# A helical minibinder against the ribonuclease VapC

The binder covered a largely helical surface of the ribonuclease VapC from Thermococcaceae, where leucines and aromatic residues lay among charged side chains. It was a minibinder of 94 residues and met this surface with its third helix. All structures and effects described here came from computation, and none from experiment.

Target sequence: MRSFMVDSSVIIEHLKGNPSAKAILELLAEYDETACINDVVASEIIFIYLKRATGKSYLTLKKEKEFVRNVEKSPVYSLLEEFKFLDVNEFVFREARRIIDEHGLLPNDAFILATAKFYRCRALVTLDSDFQEVCENEGIRVISSPEELEEELKKL

Starting binder sequence: MDFDDEREILRLAEEEDDDDSEEKLERVRRLLAERNEARIREYEEEAEEALRKVPPSDRRKRRRIPRLYRILMILRAIEYKILLQDVEERVRRR

The two are predicted to dock like this:
Amino acid sequence: MRSFMVDSSVIIEHLKGNPSAKAILELLAEYDETACINDVVASEIIFIYLKRATGKSYLTLKKEKEFVRNVEKSPVYSLLEEFKFLDVNEFVFREARRIIDEHGLLPNDAFILATAKFYRCRALVTLDSDFQEVCENEGIRVISSPEELEEELKKL
Amino acid sequence: MDFDDEREILRLAEEEDDDDSEEKLERVRRLLAERNEARIREYEEEAEEALRKVPPSDRRKRRRIPRLYRILMILRAIEYKILLQDVEERVRRR
């Protein structure tokens, strides 16, 4: 009830220079123990960091493993350690499967939404518009601006 | 001090071919390093000042303020790594 599920799009958009994403991250940083991620979000963030920090394509990183081994990764690991981890378990998988079948969300997004639902997060924090209609139909609050997030944080 | 200011440094990295590529790259890297060190010092100073204003009995703020600035410095470290790679790419695109 007091936790917010954070989608990888928030960090991805921050890395693109989106000031709304930065403001969202700053608000989440002010309130300890409120921001959560799962394995899927963590994996996506690490992958985008690897591409941006090395300047290499997916195929190059896959082929030339030394680029992955040698790039400094402590900044992205330290960021991820600031979130609470919510485990993807078999119940989350079953919920994700239902969401894919009923709404057509692609698997990573479905697992993210299913995690937020299973752990009864207060809202999903995302800048990906793909979540809007599905979350409305599933009864999950979407926060997509720093103004909306600030309003919710004040209720805590 | 925000991300937009460092984009301006990145645009400056693209402007000019009078220097050889390595001299230009090193000069822009040094500017970025100096901005990063200054930004980190600013965060450290802001955190210390913010904590001085908090009564010892306010355990919540005394916990949250250091956490906020730790996360800001972590985000800055990520931004700095990405900016360095972006600079290298822009200088060498020619």
């Amino acid at each position: 009830m007091r936790s917010f599920m954070v989608d990888s799009s928030v960090i991805i958009e921050h890395l693109k220079g989106n000031p709304s994403a930065k403001a969202i991250l700053e608000l989440l940083a002010e309130y300890d123990e409120t921001a959560c991620i799962n394995d899927v979000v963590a994996s996506e963030i690490i992958f985008i960091y690897l591409k941006r920090a090395t300047g290499k394509s997916y195929l190059t990183l896959k082929k030339e493993k030394e680029f992955v081994r040698n790039v400094e990764k402590s900044p992205v690991y330290s960021l991820l350690e600031e979130f609470k981890f919510l485990d993807v378990n078999e119940f989350v998988f079953r919920e994700a499967r239902r969401i894919i079948d009923e709404h057509g969300l692609l698997p990573n997004d479905a697992f993210i939404l299913a995690t937020a639902k299973f752990y009864r997060c207060r809202a999903l924090v995302t800048l990906d518009s793909d979540f809007q209609e599905v979350c409305e139909n599933e009864g999950i609050r979407v926060i997509s601006s720093p103004e909306e997030l600030e309003e919710e944080l004040k209720k805590l | 001090m925000d991300f937009d200011d460092e984009r301006e440094i990145l645009r400056l990295a693209e402007e000019e071919d009078d220097d050889d590529s390595e001299e230009k790259l090193e000069r822009v890297r040094r500017l970025l390093a100096e901005r990063n060190e200054a930004r980190i010092r600013e965060y450290e100073e802001e955190a210390e000042e913010a904590l001085r204003k908090v009564p010892p009995s306010d355990r919540r703020k005394r916990r949250r303020i250091p956490r906020l600035y730790r996360i800001l410095m972590i985000l800055r470290a990520i931004e700095y790594k990405i900016l360095l790679q972006d600079v290298e790419e822009r200088v060498r695109r020619r």

Each design was compared with the parent sequence, meaning the best one found up to that point.

## 1. Positions 71 and 90

The first design changed binder isoleucine 71 to methionine and arginine 90 to alanine. Ile71 had packed against target Ala29 and Glu82, while Arg90 had no lasting contact.

The design ranked higher and became the parent sequence. Met71 kept both partners and added target Leu79, suggesting that a longer, flexible side chain reached more nonpolar surface. Nearby, binder Arg67 traded its bonds to target Glu82 for a salt bridge with Asp32, which binder Arg64 gave up. Ala90 stayed clear of the target, although its contribution could not be separated.

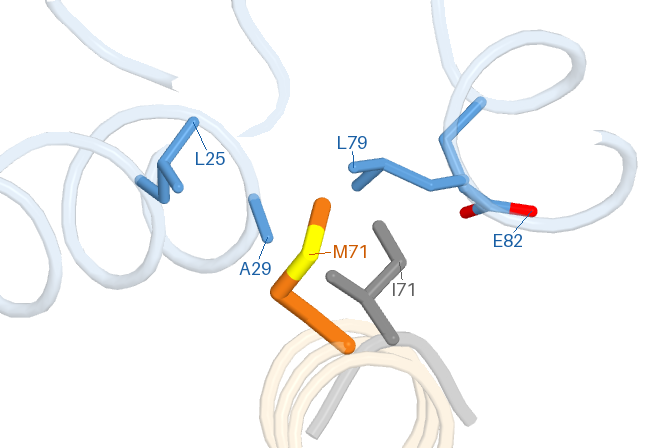
Isoleucine 71 to methionine beside target Leu25, Ala29, Leu79 and Glu82, with the old side chain gray, the new one orange and target residues blue. Throughout, dashed lines are the polar contacts of just the one model drawn; the text counts only contacts that most of the models share.

## 2. Positions 18 and 19

In a binder loop with no steady target contact, aspartate 18 was changed to glycine and aspartate 19 to glutamate.

The ranking was essentially unchanged, and the parent sequence stood. Neither new residue engaged the target, which probably explained the indifference.

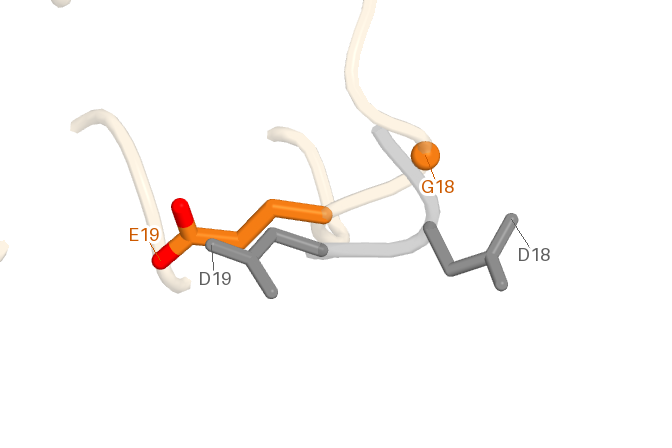
Aspartate 18 to glycine and aspartate 19 to glutamate, with the old binder overlaid on the new pose and no target residue near enough to draw.

## 3. Positions 82 and 85

This design changed binder isoleucine 82 to glutamate and glutamine 85 to leucine. Ile82 had rested on target Leu15 and Arg52, and Gln85 on Ala53, Thr54 and Gly55.

It came out far behind in the prediction and was discarded. No reliable binding arrangement emerged, so new contacts could not be assigned. Placing a charge against Leu15 may have been costly, but the loss of Gln85 could also have been responsible.

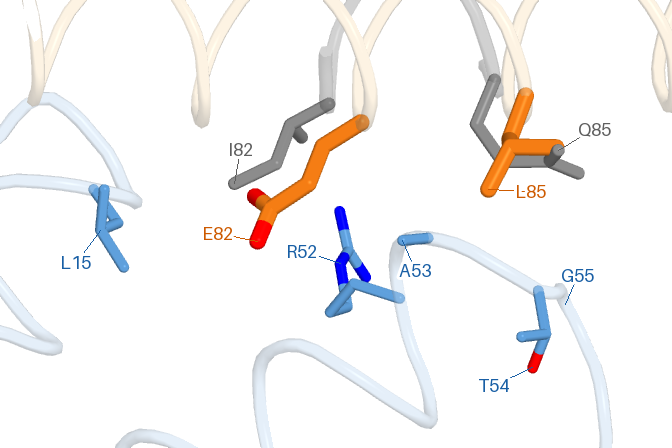
Glutamine 85 to leucine and isoleucine 82 to glutamate, with target Leu15, Arg52, Ala53, Thr54 and Gly55.

## 4. Positions 72 and 81

Binder leucine 72 to lysine was paired with lysine 81 to glutamate. Leu72 had lain against target Glu26, and Lys81 had formed a salt bridge with target Glu72.

The pair was computed to be favorable and entered the parent sequence. Lys72 preserved the packing on Glu26 and added a salt bridge, plausibly a better match for an acidic neighbor than leucine. Glu81 still touched target Glu72 but lost its salt bridge, a change that offered no obvious benefit. Packing also spread, with binder Met71 reaching target Glu26, Leu75 reaching Leu79, and Ile78 reaching His14. Neither substitution was tested alone.

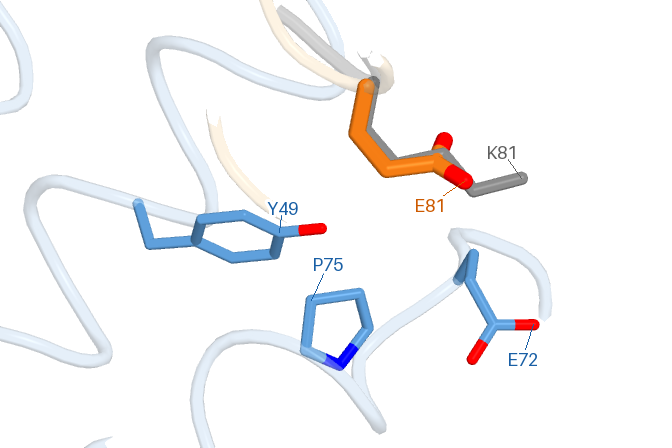
Lysine 81 to glutamate, with target Tyr49, Glu72 and Pro75.

## 5. Positions 2 and 47

Aspartate 2 to glycine and alanine 47 to glutamate altered the binder's first and second helices, at positions without a stable target contact.

The design ranked level with the parent sequence and was not retained. Both replacements likewise remained outside the interface.

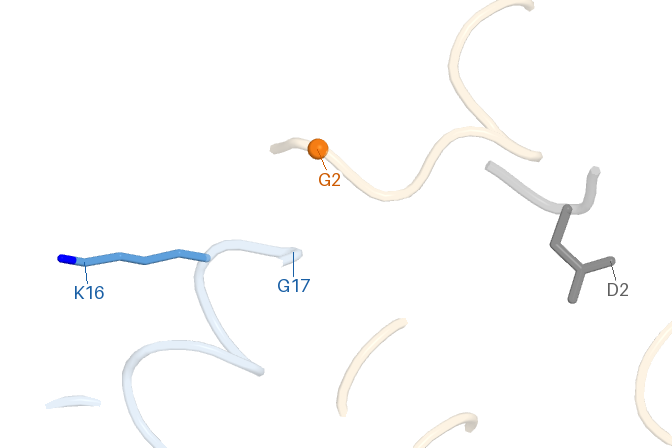
Aspartate 2 to glycine near target Lys16 and Gly17, with the old binder overlaid on the new pose.

## 6. Positions 75 and 81

Here the binder's leucine 75 was changed to isoleucine and glutamate 81 to glutamine. Leu75 had contacted target His14, Leu25 and Leu79, and Glu81 had touched target Glu72.

The prediction showed no clear difference, so neither was kept. Ile75 exchanged target Leu79 for Lys22, and Gln81 added Tyr49, while binder Ile78 lost His14 and Val76. The gains and losses may have offset each other.

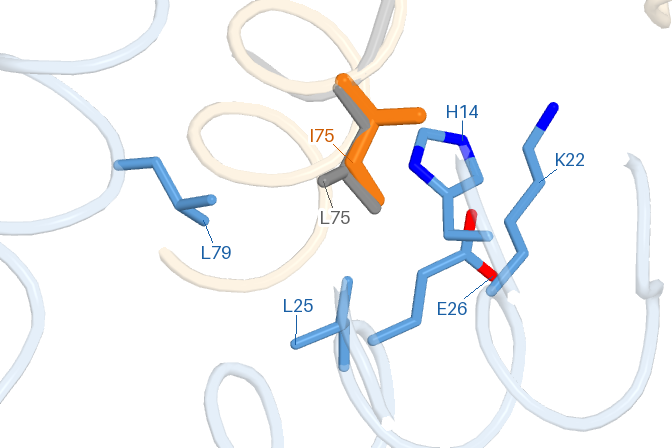
Leucine 75 to isoleucine, with target His14, Lys22, Leu25, Glu26 and Leu79.

## 7. Positions 63 and 82

The substitutions were binder arginine 63 to glutamine and isoleucine 82 to valine. Arg63 had paired with target Asp32, and Ile82 had packed on Leu15 and Arg52.

Predicted binding was about the same, and the parent sequence remained. Gln63 let go of the target, while Val82 retained only Arg52. Binder Arg67 gained a hydrogen bond to the backbone of target Glu30. The Arg63 salt bridge appeared dispensable, and a smaller nonpolar residue seemed tolerable at binder position 82.

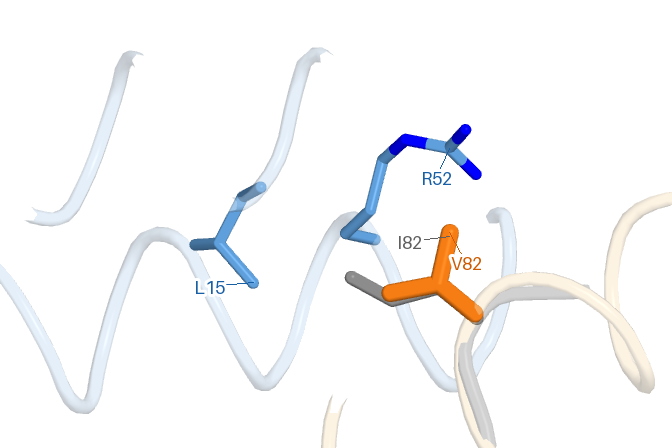
Isoleucine 82 to valine, with target Leu15 and Arg52.

## 8. Positions 63 and 67

Binder arginine 63 to glutamate and arginine 67 to proline replaced residues that had each formed a salt bridge with target Asp32.

The result was computed to be neutral and was not carried forward. Glu63 made no steady contact, and Pro67 only grazed target Ala29. Even with a proline, which usually disturbs a helix, this end of the interface seemed forgiving, perhaps because exposed salt bridges gain little over contact with water.

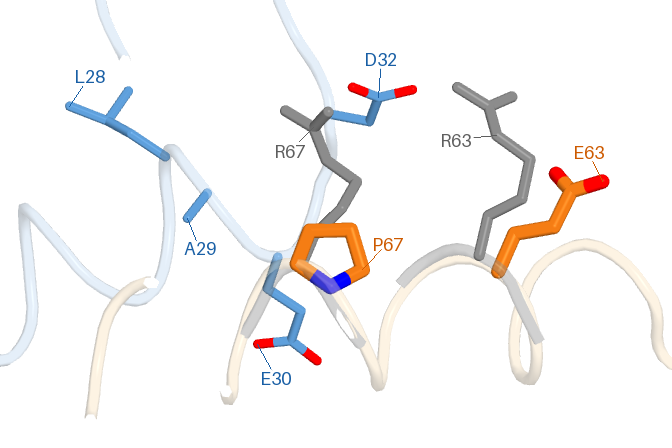
Arginine 67 to proline and arginine 63 to glutamate, with target Leu28, Ala29, Glu30 and Asp32.

## 9. Positions 78 and 86

This design changed binder isoleucine 78 to lysine and aspartate 86 to methionine. Ile78 had nestled among target His14, Tyr49, Pro75, Val76 and Leu79, while Asp86 had paired with Arg52.

It was predicted to bind much more weakly and was dropped. Lys78 left most of those partners, lying against His14 and Leu15 and hydrogen bonding to the Leu15 backbone, with its charge close to the positive Arg52. Met86 made no lasting contact, and binder Glu79 lost its hydrogen bond to target His14. Lost nonpolar packing, repulsion and the missing salt bridge probably all contributed.

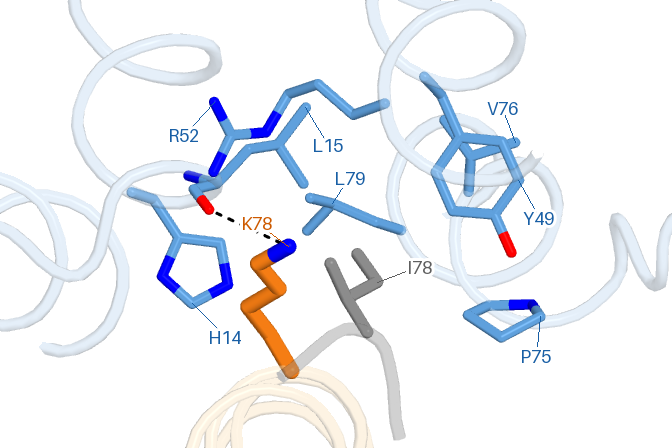
Isoleucine 78 to lysine, with target His14, Leu15, Tyr49, Arg52, Pro75, Val76 and Leu79.

## 10. Positions 74 and 82

On the binder, isoleucine 74 to tryptophan accompanied isoleucine 82 to tryptophan. Ile74 had covered target Ser78, Leu79 and Glu82, and Ile82 had covered Leu15 and Arg52.

The design ranked far lower, leaving the parent sequence in place. Trp74 traded target Glu82 for Pro75, and Trp82 added Tyr49 and a backbone hydrogen bond to Arg52. However, binder Met71 moved from target Glu26 and Leu79 to Phe83, and Arg67 lost its salt bridge. One or both bulky rings may have displaced the helix, outweighing the new contacts.

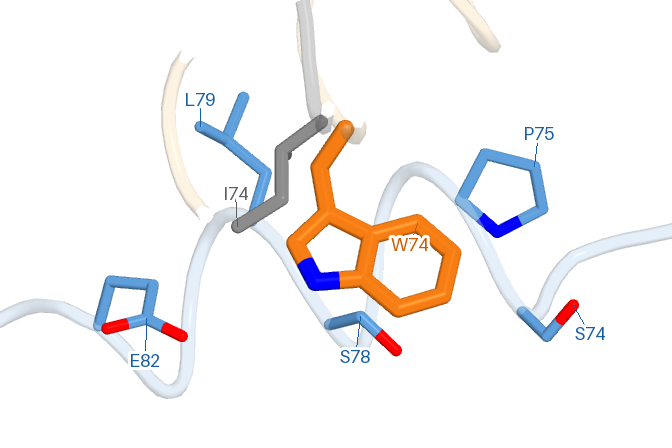
Isoleucine 74 to tryptophan, with target Ser74, Pro75, Ser78, Leu79 and Glu82.

## 11. Positions 20 and 78

Binder aspartate 20 to glutamate, at a loop position free of target contacts, was combined with isoleucine 78 to valine. Ile78 had occupied the patch around target Tyr49, Pro75 and Leu79.

The design came out even in the prediction and was set aside. Glu20 stayed uninvolved, and Val78 kept every partner except target Val76. Unlike lysine, valine apparently preserved the nonpolar fit.

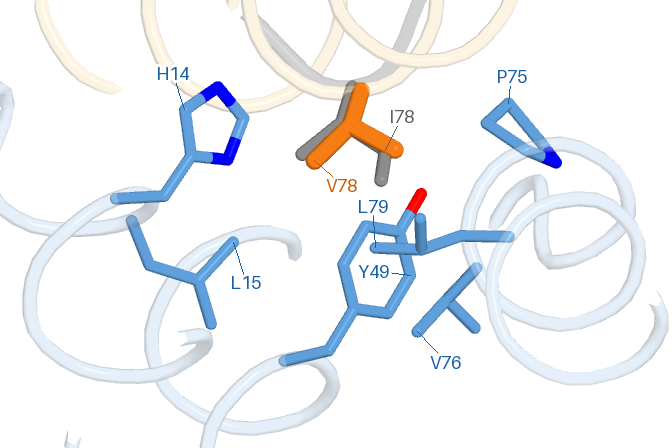
Isoleucine 78 to valine, with target His14, Leu15, Tyr49, Pro75, Val76 and Leu79.

## 12. Positions 77 and 81

Binder alanine 77 was changed to proline and glutamate 81 to glutamine. The old residues had touched target Pro75 and Glu72, respectively.

The ranking hardly moved, and the parent sequence was kept. Pro77 still met target Pro75, while Gln81 merely brushed Tyr49, Glu72 and Pro75. Binder Arg63, Ile74 and Ile78 each lost a contact without evident cost. As in design 6, a negative charge at position 81 seemed unnecessary.

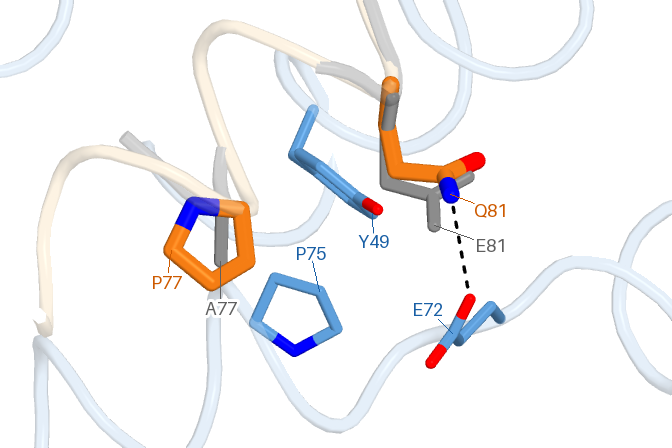
Glutamate 81 to glutamine and alanine 77 to proline, with target Tyr49, Glu72 and Pro75.

## 13. Positions 68 and 82

The binder received leucine 68 to lysine and isoleucine 82 to glutamine. Leu68 had packed on target Glu26 and Glu30, and Ile82 on Leu15 and Arg52.

These substitutions were computed to be unfavorable and were rejected. Lys68 kept only Glu30 and formed no salt bridge. Gln82 packed on Leu15 and hydrogen bonded to its backbone but left Arg52, while binder Ile78 and Glu79 lost contacts with target His14. A polar residue at 82 may have loosened this region, although Lys68 could have shared the blame.

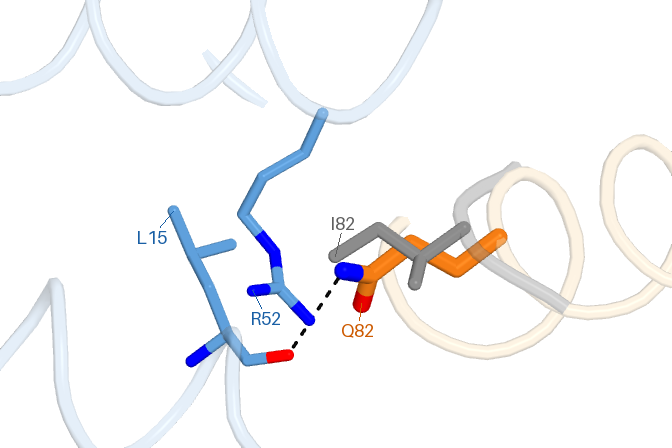
Isoleucine 82 to glutamine, with target Leu15 and Arg52.

## 14. Positions 67 and 77

Binder arginine 67 to asparagine was tried with alanine 77 to isoleucine. Arg67 had formed a salt bridge with target Asp32, and Ala77 had rested on Pro75.

The design ranked alongside the parent sequence without replacing it. Asn67 only skimmed target Ala29, Glu30 and Asp32, again suggesting that the salt bridge mattered little. Ile77, though larger than alanine, found no partner beyond Pro75.

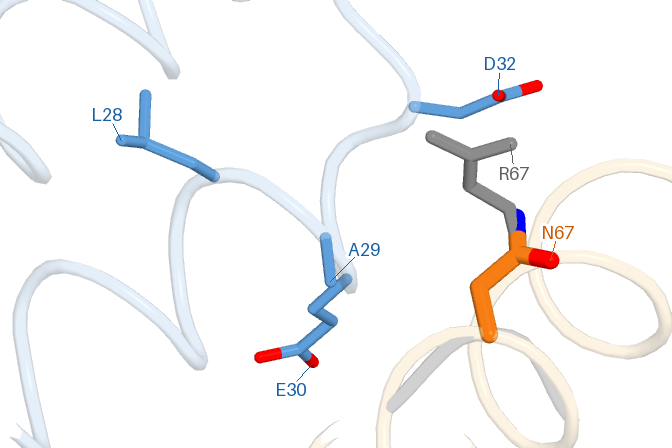
Arginine 67 to asparagine, with target Leu28, Ala29, Glu30 and Asp32.

## 15. Positions 64 and 70

This design changed binder arginine 64 to valine and arginine 70 to lysine. Arg64 had lain against target Glu30 and Tyr31, and Arg70 had paired with target Glu82.

Predicted binding stayed much the same, and neither was adopted. Val64 retained only Glu30, while Lys70 preserved the salt bridge, suggesting that either positive residue could serve.

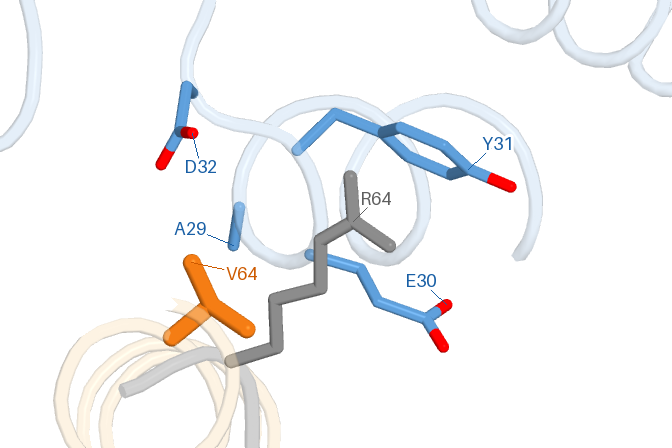
Arginine 64 to valine, with target Ala29, Glu30, Tyr31 and Asp32.

## What the predictions favored

Design 4 was the best overall, carrying Met71, Lys72, Glu81 and Ala90. It ranked far higher than the starting sequence, and its interface was predicted with confidence.

Final binder sequence: MDFDDEREILRLAEEEDDDDSEEKLERVRRLLAERNEARIREYEEEAEEALRKVPPSDRRKRRRIPRLYRMKMILRAIEYEILLQDVEEAVRRR

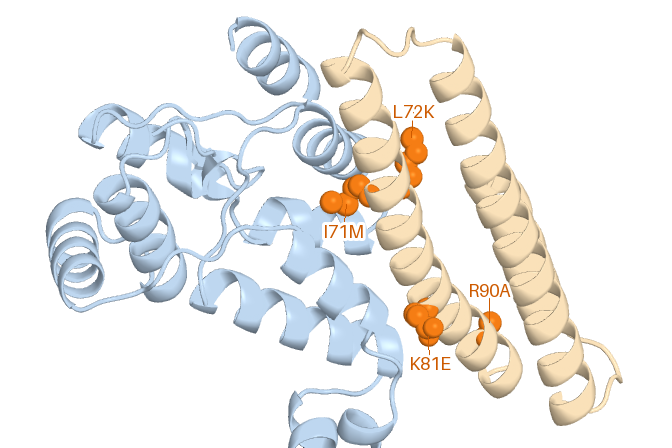
The final complex, with the target pale blue, the binder pale orange and side chains that differ from the start as orange spheres.

The predictions favored a helix with moderately sized nonpolar side chains at binder positions 71, 74, 75, 78 and 82, covering the target from Ala29 across Leu79 to Leu15. Methionine suited position 71, leucine or isoleucine 75, and isoleucine or valine 78 and 82. Around this strip, the best design matched charges, placing binder Lys72 at target Glu26, Arg70 at Glu82, Glu79 at His14 and Lys22, and Asp86 at Arg52, with Gln85 against target Ala53 to Gly55. Binder positions 63, 64, 67, 77 and 81 were more permissive.

Since substitutions came in pairs, individual assignments remained inferences. With that reservation, the predictions argued against lysine at binder position 78, especially with Asp86 removed, against charged or polar residues at 82, and against crowding 74 and 82 with tryptophans.